# Side-chain recognition between a nanobody and protein O67189

The target is the protein with UniProt accession O67189, and the binder is a 122-residue nanobody (VHH).

Target sequence: METTIFQFQKTFFTKPPKERVFVLHGEEQYLIRTFLSKLKEKYGENYTVLWGDEISEEEFYTALSETSIFGGSKEKAVVIYNFGDFLKKLGRKKKEKERLIKVLRNVKSNYVFIVYDAKLQKQELSSEPLKSVASFGGIVVANRLSKERIKQLVLKKFKEKGINVENDALEYLLQLTGYNLMELKLEVEKLIDYASEKKILTLDEVKRVAFSVSENVNVFEFVDLLLLKDYEKALKVLDSLISFGIHPLQIMKILSSYALKLYTLKRLEEKGEDLNKAMESVGIKNNFLKMKFKSYLKANSKEDLKNLILSLQRIDAFSKLYFQDTVQLLRDFLTSRLEREVVKNTSHGG

Starting nanobody: QVQLQESGGGLVQPGGSLRLSCAASGFTFSSYEMSWVRQAPGEGREWVSMISSSGGETYYADSVKGRFTIARDNVKNTLYLLMDSLKSDDTAVYYCAREMMDWLFEAYWDHWGQGTQVTVSS

The predicted pose of the binder on its target:
């Protein structure tokens, strides 16, 4: 059978299927981990994990074998990671694959879950042994969830707790976490605790509470402040990022990506392209992010962006060529920009 | 104001065919997986089929596989169930249901239509 993780969950824990061997794969890995967590809770001591890169062929086959007299009637859940590595140990001999398929086909009393850490391609699913598993067992896919479904999940959770969240606060939270299910779950639960008395969440409140725990928020806030030329606040946020252990190369990567996208957008505008369409062409589809990029474009000329890109390239080169501290170089860059603003405001230049 | 309205049910002889439709409004239809669920007299609800948000992936209960086809039109915001080779066991009220998940990532149907009656009798 082929099914989704959602349909599989609906049936497996209420009326288990006749099949005994399942392949779990997909882009939304947190859904697979959630299913396996529930499986572990159900099976307790009868939940067994095998690592395909660590076990021998004999250990693998023994773990899958039915022990009719010694094993009693108690079923187990056998979860296999790194199955690809196990297949490499078998080599390319056709007989070894045929033996593996025969063993998997004859699993009678246990459930076997072959877990992949990515979505498998059609070619992989059409190759042995997975082709055979699809016929006598099941293929279960955890596809990436749409942004709208993730938004509705979050809204429903707030509604269940009687909390009214402002639309801009919700959009900020979703962008902050990058629609990551694990991060969203943690941040939403914290926000619920925060708002348990008020029952209302504003944008300012989400920025305060969510910002304090998410390292990704801090990097995007830093980039936002820098691109809007608030260098004094950008320096304070930079210091905070370093104290939380954020790697400066991560900061440089995100800032460089934004600067290059903005420069590209300036060039597309000069060619007469529609700004909304141009933004989608560089991967900016979220309305909140489109609004922020419009602000960045207003605050920065094409020459500003060119100079920023060159400065970031120099910082990267000096870090690598002279083994200088990337954080200090970036701090020096911001301090220089702030000092230029102060000199302009005092107007004593000749 | 999520609204789901089924139509196309009726009386048909065994071996016959029907096409069910479900008009959707009040939400972004193209973002949701959708299911057909049926309920026979005196029985609980039975999942029939599900289609991915794009329409690229379809799934069927064993009892209907090969006989039923689920489809969607994301421009017209309409879900379809084409039923062929109908049997008396297919007699039920058929519901269009929106797929959702809870905070523990367990799937459920959060909105349902009013249903359309399909009766297969000789």
């Amino acid at each position: 059978m082929e099914t989704t993780i959602f349909q599989f969950q609906k049936t497996f824990f209420t009326k288990p299927p006749k099949e005994r061997v399942f392949v779990l794969h997909g882009e939304e890995q947190y859904l697979i981990r959630t299913f396996l967590s529930k499986l572990k809770e159900k099976y307790g001591e009868n939940y067994t994990v095998l690592w395909g890169d660590e076990i021998s062929e004999e250990e693998f086959y023994t773990a899958l074998s039915e022990t009719s007299i010694f094993g009693g009637s108690k079923e187990k859940a056998v979860v296999i990671y790194n199955f690809g590595d196990f297949l490499k140990k078998l080599g390319r001999k056709k007989k070894e694959k045929e033996r593996l398929i025969k063993v998997l086909r004859n699993v009678k009393s246990n459930y076997v879950f072959i877990v992949y850490d990515a979505k498998l391609q059609k070619q992989e699913l059409s190759s042995e042994p997975l082709k055979s598993v699809a016929s006598f067992g099941g293929i279960v896919v955890a596809n990436r969830l749409s942004k709208e479904r993730i938004k509705q999940l979050v809204l429903k959770k707030f509604k269940e707790k009687g909390i009214n969240v402002e639309n801009d606060a919700l959009e900020y939270l979703l962008q902050l976490t990058g629609y990551n299910l694990m991060e969203l779950k943690l941040e939403v639960e914290k926000l619920i605790d925060y708002a348990s008395e008020k029952k209302i969440l504003t944008l300012d409140e989400v920025k305060r509470v969510a910002f304090s725990v998410s390292e990704n928020v801090n990097v995007f806030e830093f980039v936002d402040l820098l691109l809007l030329k608030d260098y004094e606040k950008a320096l304070k946020v930079l210091d905070s990022l370093i104290s939380f252990g954020i790697h400066p190369l991560q900061i440089m990567k995100i800032l460089s990506s934004y600067a290059l996208k903005l420069y590209t957008l300036k060039r597309l505008e000069e060619k007469g392209e529609d700004l909304n369409k141009a933004m989608e062409s560089v991967g900016i589809k979220n309305n909140f992010l489109k609004m922020k990029f419009k602000s960045y474009l207003k605050a920065n000329s094409k020459e500003d962006l060119k100079n920023l890109i060159l400065s970031l390239q120099r910082i990267d080169a000096f870090s690598k060529l002279y083994f200088q501290d990337t954080v200090q170089l970036l701090r020096d860059f911001l301090t220089s920009r702030l000092e230029r603003e102060v000199v302009k405001n005092t107007s004593h230049g000749g | 104001q999520v609204q789901l309205q089924e139509s196309g049910g009726g009386l048909v002889q065994p071996g016959g065919s029907l096409r069910l439709s479900c008009a959707a409004s009040g939400f972004t239809f193209s973002s949701y997986e959708m299911s057909w669920v049926r309920q026979a007299p005196g029985e609980g609800r039975e999942w029939v089929s599900m289609i991915s948000s794009s329409g690229g992936e379809t799934y069927y209960a064993d009892s209907v596989k090969g006989r039923f086809t689920i489809a969607r039109d994301n421009v017209k915001n309409t879900l379809y169930l084409l039923m062929d080779s109908l049997k008396s066991d297919d007699t039920a009220v058929y519901y269009c249901a929106r797929e959702m998940m809870d905070w523990l990532f367990e799937a459920y149907w959060d909105h349902w239509g009013q249903g359309t009656q399909v009766t297969v009798s000789s």

All structures and binding effects described here are computed, and none has been tested by experiment. Numbering runs sequentially along each chain and follows no antibody scheme.

The starting nanobody engages a largely helical surface, chiefly through CDR3. Its Met101 lies against target Phe6, Leu145 and Leu153, while its Trp103 and Phe105 cover neighboring nonpolar side chains. Around this core, binder Glu33, Glu99 and Glu106 form salt bridges with target Arg149, Lys10 and Lys38, respectively. CDR1 sits near target Glu148, and CDR2 rests on the target's N-terminal strand. This design is the first running best, the parent and reference for each mutant until it is replaced.

## Trp103Tyr

Tyr in place of Trp103 is predicted to impair binding. The tryptophan contacts target Leu153, Val154, Lys157, Lys185 and Val188 and hydrogen-bonds to Glu189. With tyrosine, the nanobody has no reliable modeled placement. The smaller ring may be unable to combine that coverage with the hydrogen bond, and Trp103 stays.

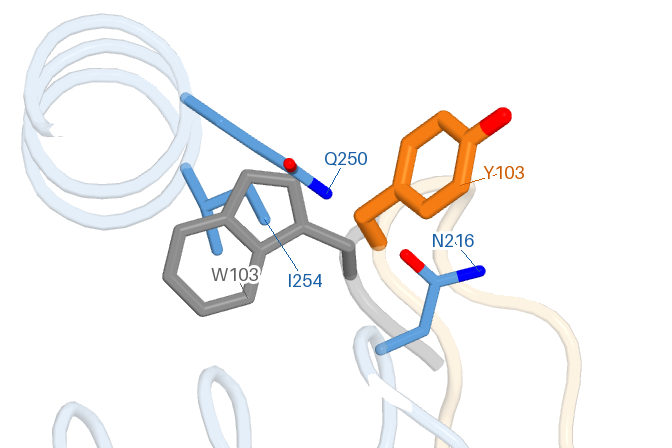
Trp103Tyr, with the previous binder superimposed on the new pose, the old side chain gray, the new one orange, and target Asn216, Gln250 and Ile254 blue. Throughout, dashed lines are the polar contacts of just the one model drawn; a bond that most other predictions lack is treated as absent in the text.

## Ser31Tyr

For Ser31Tyr, the prediction is no real difference. Ser31 touches target Glu148 and makes a backbone hydrogen bond to Ser146. Tyrosine trades that bond for one to Glu148 and also reaches target Gln152. Elsewhere, some contacts form and others break, so gains and losses may cancel. The starting design remains the running best.

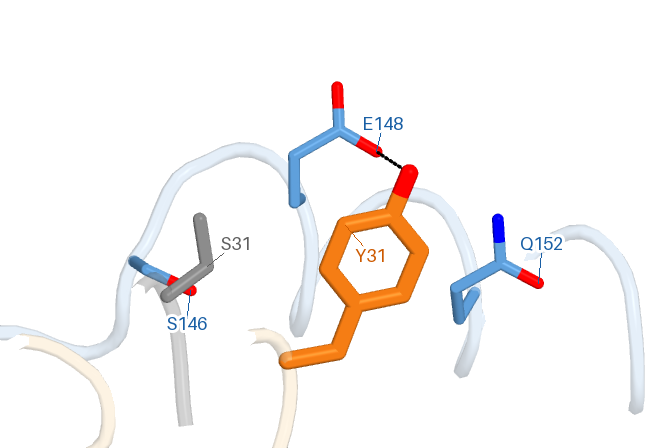
Ser31Tyr beside target Ser146, Glu148 and Gln152.

## Ser31Trp

The Ser31Trp mutant's predicted affinity rises above the running best. The indole lies against target Glu148 and Gln152, although the bond to target Ser146 disappears and binder Tyr32 leaves target Arg149. Tyrosine reaches the same two residues without benefit, which suggests that the broader ring covers this helical surface more effectively. Ser31Trp is carried forward.

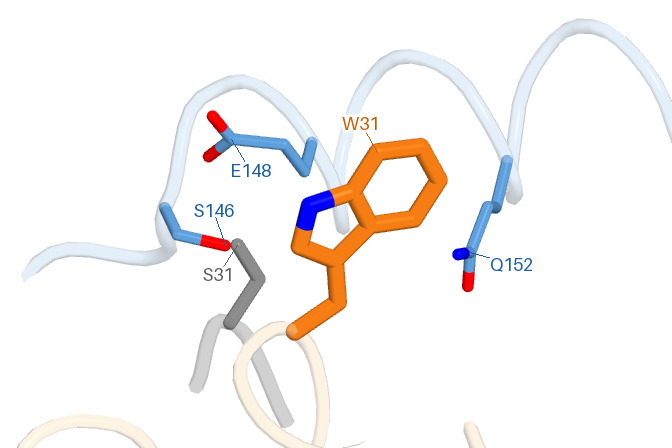
Ser31Trp beside target Ser146, Glu148 and Gln152.

## Tyr32Trp

Here Tyr32Trp lowers predicted binding. In the running best, Tyr32 both touches and hydrogen-bonds to target Gln152, whereas the mutant cannot be placed with confidence. Loss of the hydroxyl or the added bulk could be responsible. Tyr32 is retained.

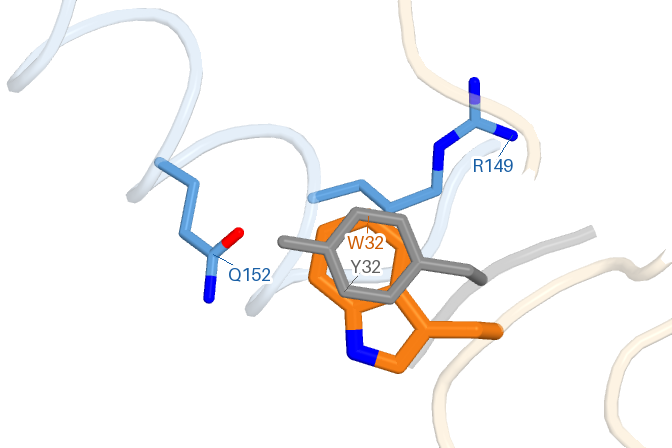
Tyr32Trp with target Arg149 and Gln152.

## Met101Arg

Once Met101Arg is introduced, the nanobody is expected to bind far more weakly. Methionine occupies the hydrophobic patch of target Phe6, Leu145 and Leu153, and no dependable pose emerges with arginine. Burying a charge among these side chains is probably costly. The mutation is dropped.

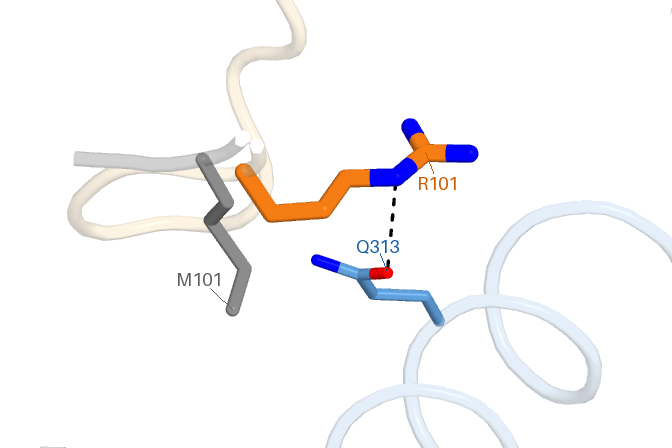
Met101Arg, with the previous binder overlaid on the new pose and target Gln313 drawn.

## Met101Trp

Met101Trp brings a large predicted improvement on this target. Tryptophan keeps methionine's contacts with target Phe6 and Leu145, gives up Leu153, and adds Ile5 and Leu31. A large, rigid ring plausibly fills the hydrophobic site more completely.

Nearby, binder Glu99 exchanges its salt bridge to target Lys10 for contact with Phe6. Binder Tyr32 returns to target Arg149, and binder Ala107 gains a backbone hydrogen bond to target Gln9. Met101Trp joins Ser31Trp in the running best.

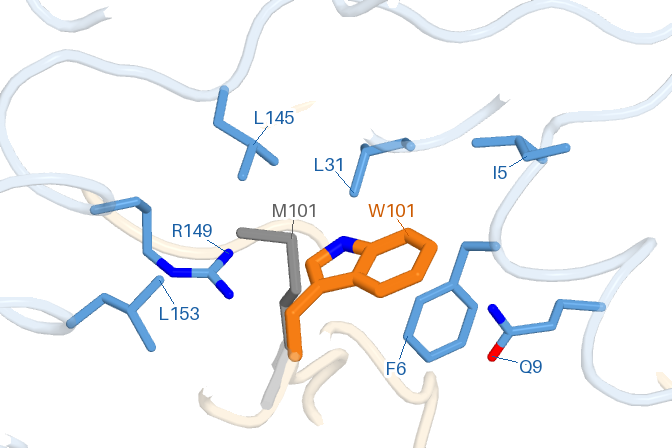
Met101Trp among target Ile5, Phe6, Leu31, Leu145 and Leu153.

## Met50Ser and Ala107Asp

For Met50Ser with Ala107Asp, the computed verdict is far worse. Beforehand, Met50 rests on target Thr4, and Ala107 fits against target Phe6, Gln9 and Lys10, with backbone hydrogen bonds to the last two. The mutant adopts a different pose, in which Ser50 hydrogen-bonds to target Lys10 and Asp107 has no consistent partner. Aspartate may be too large or too polar for the alanine's place, but the two effects cannot be separated. Neither mutation is kept.

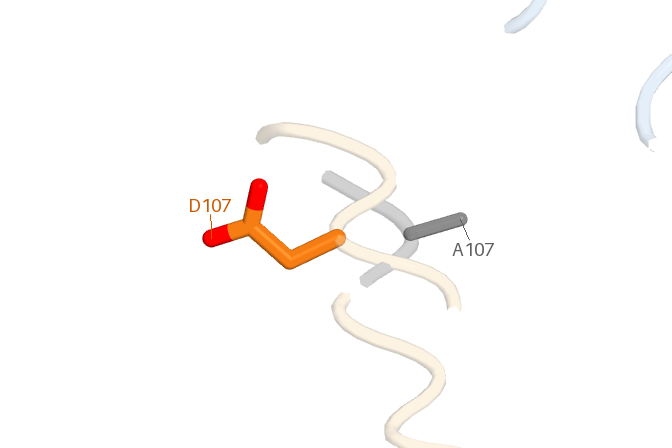
Ala107Asp, with the previous binder overlaid on the new pose and no target residue near enough to draw.

## Met50Gln and Tyr108Ala

With Met50Gln and Tyr108Ala, predicted affinity stays about level with the running best. Glutamine preserves the contact with target Thr4. Tyr108 by now only grazes target Phe6, Lys10 and Lys156, and alanine still brushes the first two, so the ring appears to contribute little. Binder Glu106 also loses its packing against target Lys38. The running best is unchanged.

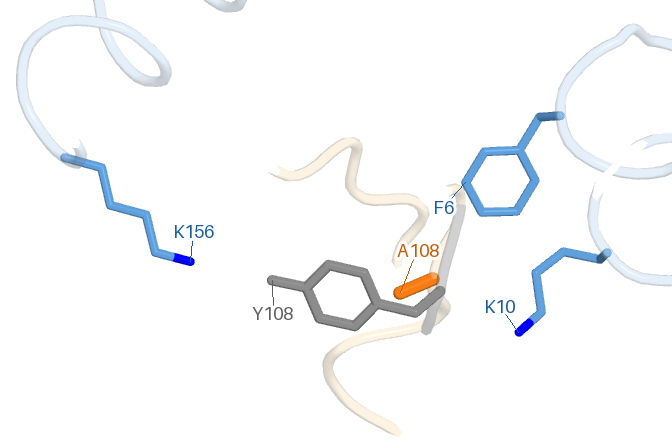
Tyr108Ala with target Phe6, Lys10 and Lys156.

## Asp102Glu

Here Asp102Glu sharply lowers predicted binding. Asp102 makes only glancing contact with target Leu153, yet one extra methylene leaves the nanobody without a trustworthy pose. The contacts do not explain this, though aspartate may help shape CDR3. Asp102 stays.

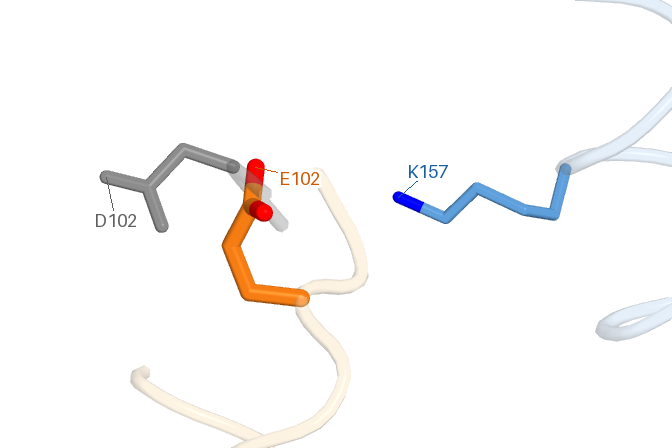
Asp102Glu, with the previous binder overlaid on the new pose and target Lys157 drawn.

## Glu57Thr and Glu99Leu

Once Glu57Thr and Glu99Leu are introduced, the nanobody is predicted to become a far weaker binder. In the running best, Glu57 forms a salt bridge with target Lys119, and Glu99 lies against target Phe6. The mutant's placement is uncertain. Removing two carboxylates may spoil the match to a lysine-rich site, but neither mutation can be blamed alone. Both are dropped.

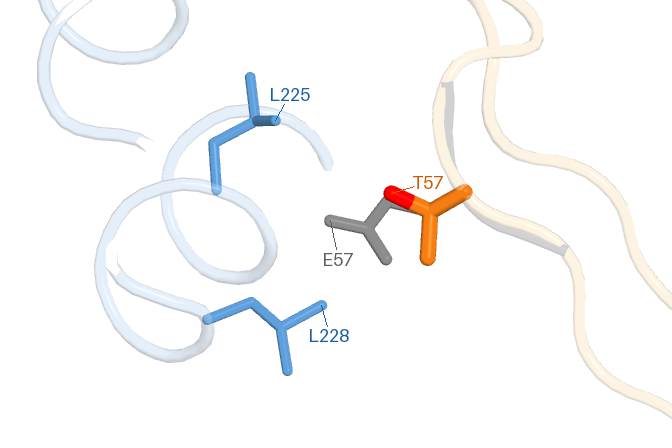
Glu57Thr, with the previous binder overlaid on the new pose and target Leu225 and Leu228 drawn.

## Met50Glu and Leu104Glu

Met50Glu with Leu104Glu is a predicted improvement. Glu50 retains methionine's contact with target Thr4 and adds hydrogen bonds to Thr4 and Gln7. Binder Ser35 and Glu99 also gain bonds to that glutamine.

Leu104 scarcely reaches target Lys185, whereas Glu104 forms a salt bridge with it and a backbone hydrogen bond to target Lys38. The new polar interactions apparently outweigh the like charge of nearby target Glu189, although each mutation's share is unknown. Both are carried forward.

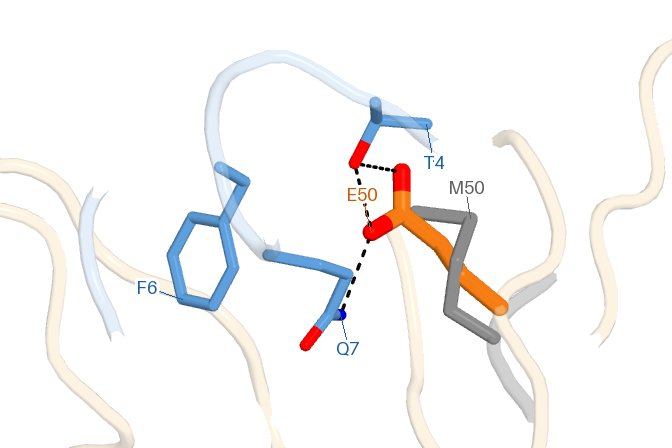
Met50Glu with target Thr4, Phe6 and Gln7.

## Trp101Val

For Trp101Val, the prediction is far worse binding. Valine touches target Phe6 and Leu153 but loses tryptophan's contacts with Ile5, Leu31 and Leu145. It probably underfills the site, and new peripheral hydrogen bonds to target Met1 and Asn143 do not appear to compensate. Taken with methionine and arginine, this suggests that both size and hydrophobicity matter. Trp101 is retained.

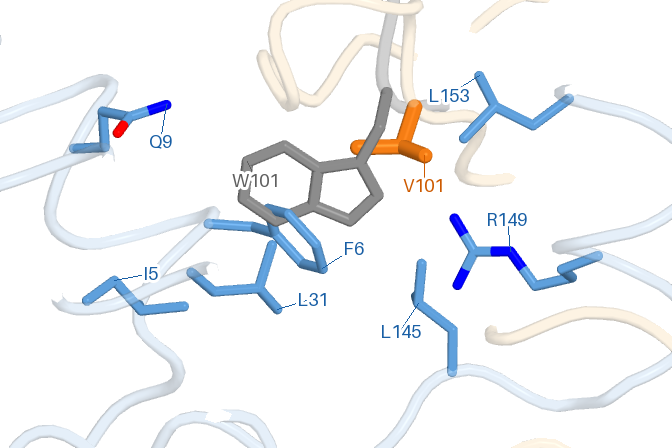
Trp101Val among target Ile5, Phe6, Leu31, Leu145 and Leu153.

## Asp102Val

The Asp102Val mutant's predicted affinity sinks far below the running best. Like aspartate, valine only skims target Leu153, and it also brushes Lys156. Farther away, binder Ser35 and Glu50 lose their bonds to target Gln7, while CDR1 gains others. Direct contacts again offer little explanation, but since glutamate also fares badly, the loop may need a short carboxylate. The mutation is dropped.

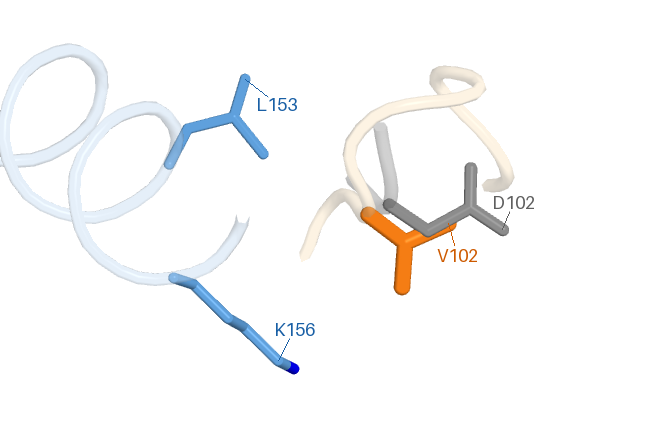
Asp102Val with target Leu153 and Lys156.

## Glu99Val

Here Glu99Val greatly lowers predicted binding. Valine preserves the contact with target Phe6 and the backbone hydrogen bond to Arg149, but it cannot replace glutamate's bond to Gln7. The bonds from binder Ser35 to target Gln7 and from binder Glu50 to target Thr4 also disappear, suggesting that Glu99 supports a wider polar network. Glu99 stays.

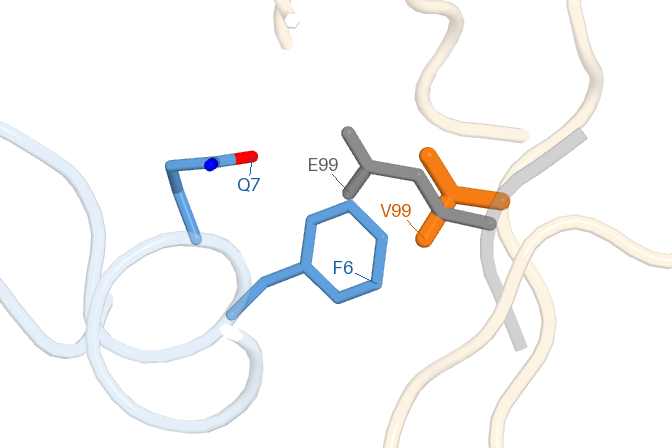
Glu99Val with target Phe6 and Gln7.

## The design with Ser31Trp, Met50Glu, Met101Trp and Leu104Glu

The best design of the series carries these four mutations. It is predicted to bind far better than the starting nanobody, and its interface is modeled with confidence.

Final nanobody: QVQLQESGGGLVQPGGSLRLSCAASGFTFSWYEMSWVRQAPGEGREWVSEISSSGGETYYADSVKGRFTIARDNVKNTLYLLMDSLKSDDTAVYYCAREMWDWEFEAYWDHWGQGTQVTVSS

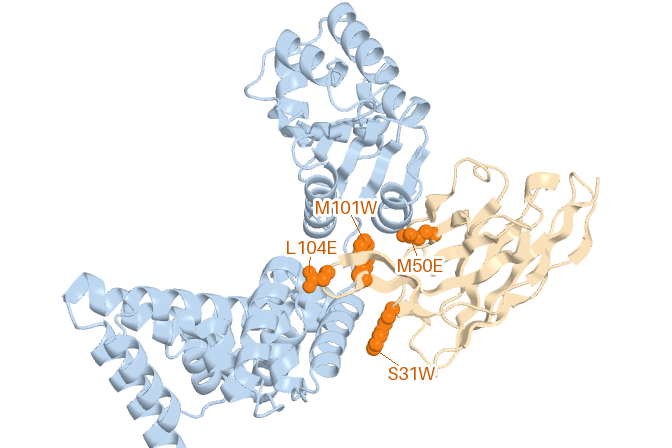
The final complex, with the target pale blue, the binder pale orange, and side chains that differ from the start as orange spheres.

## What the target wants from a binder

The predictions favor a large aromatic core in CDR3. Binder Trp101 suits the patch of target Ile5, Phe6, Leu31 and Leu145, and binder Trp103 spans target Leu153 and Val188 while bonding to Glu189. Binder Phe105 also packs extensively, though no mutant tests it. In CDR1, the preferred rings are tryptophan at 31 and tyrosine at 32.

Around that core, the predictions favor carboxylates with specific partners. Binder Glu99 bonds to target Gln7, while binder Glu50 and Glu104, favored as a pair, engage target Thr4, Gln7 and Lys185. Aspartate is preferred at binder position 102 despite its minimal contact, whereas the ring at 108 appears dispensable.

The binder changes predicted to harm binding are a charged or small residue at 101, tyrosine at 103, tryptophan at 32, valine at 99, and glutamate or valine at 102. The predictions also argue against Met50Ser combined with Ala107Asp, and Glu57Thr combined with Glu99Leu.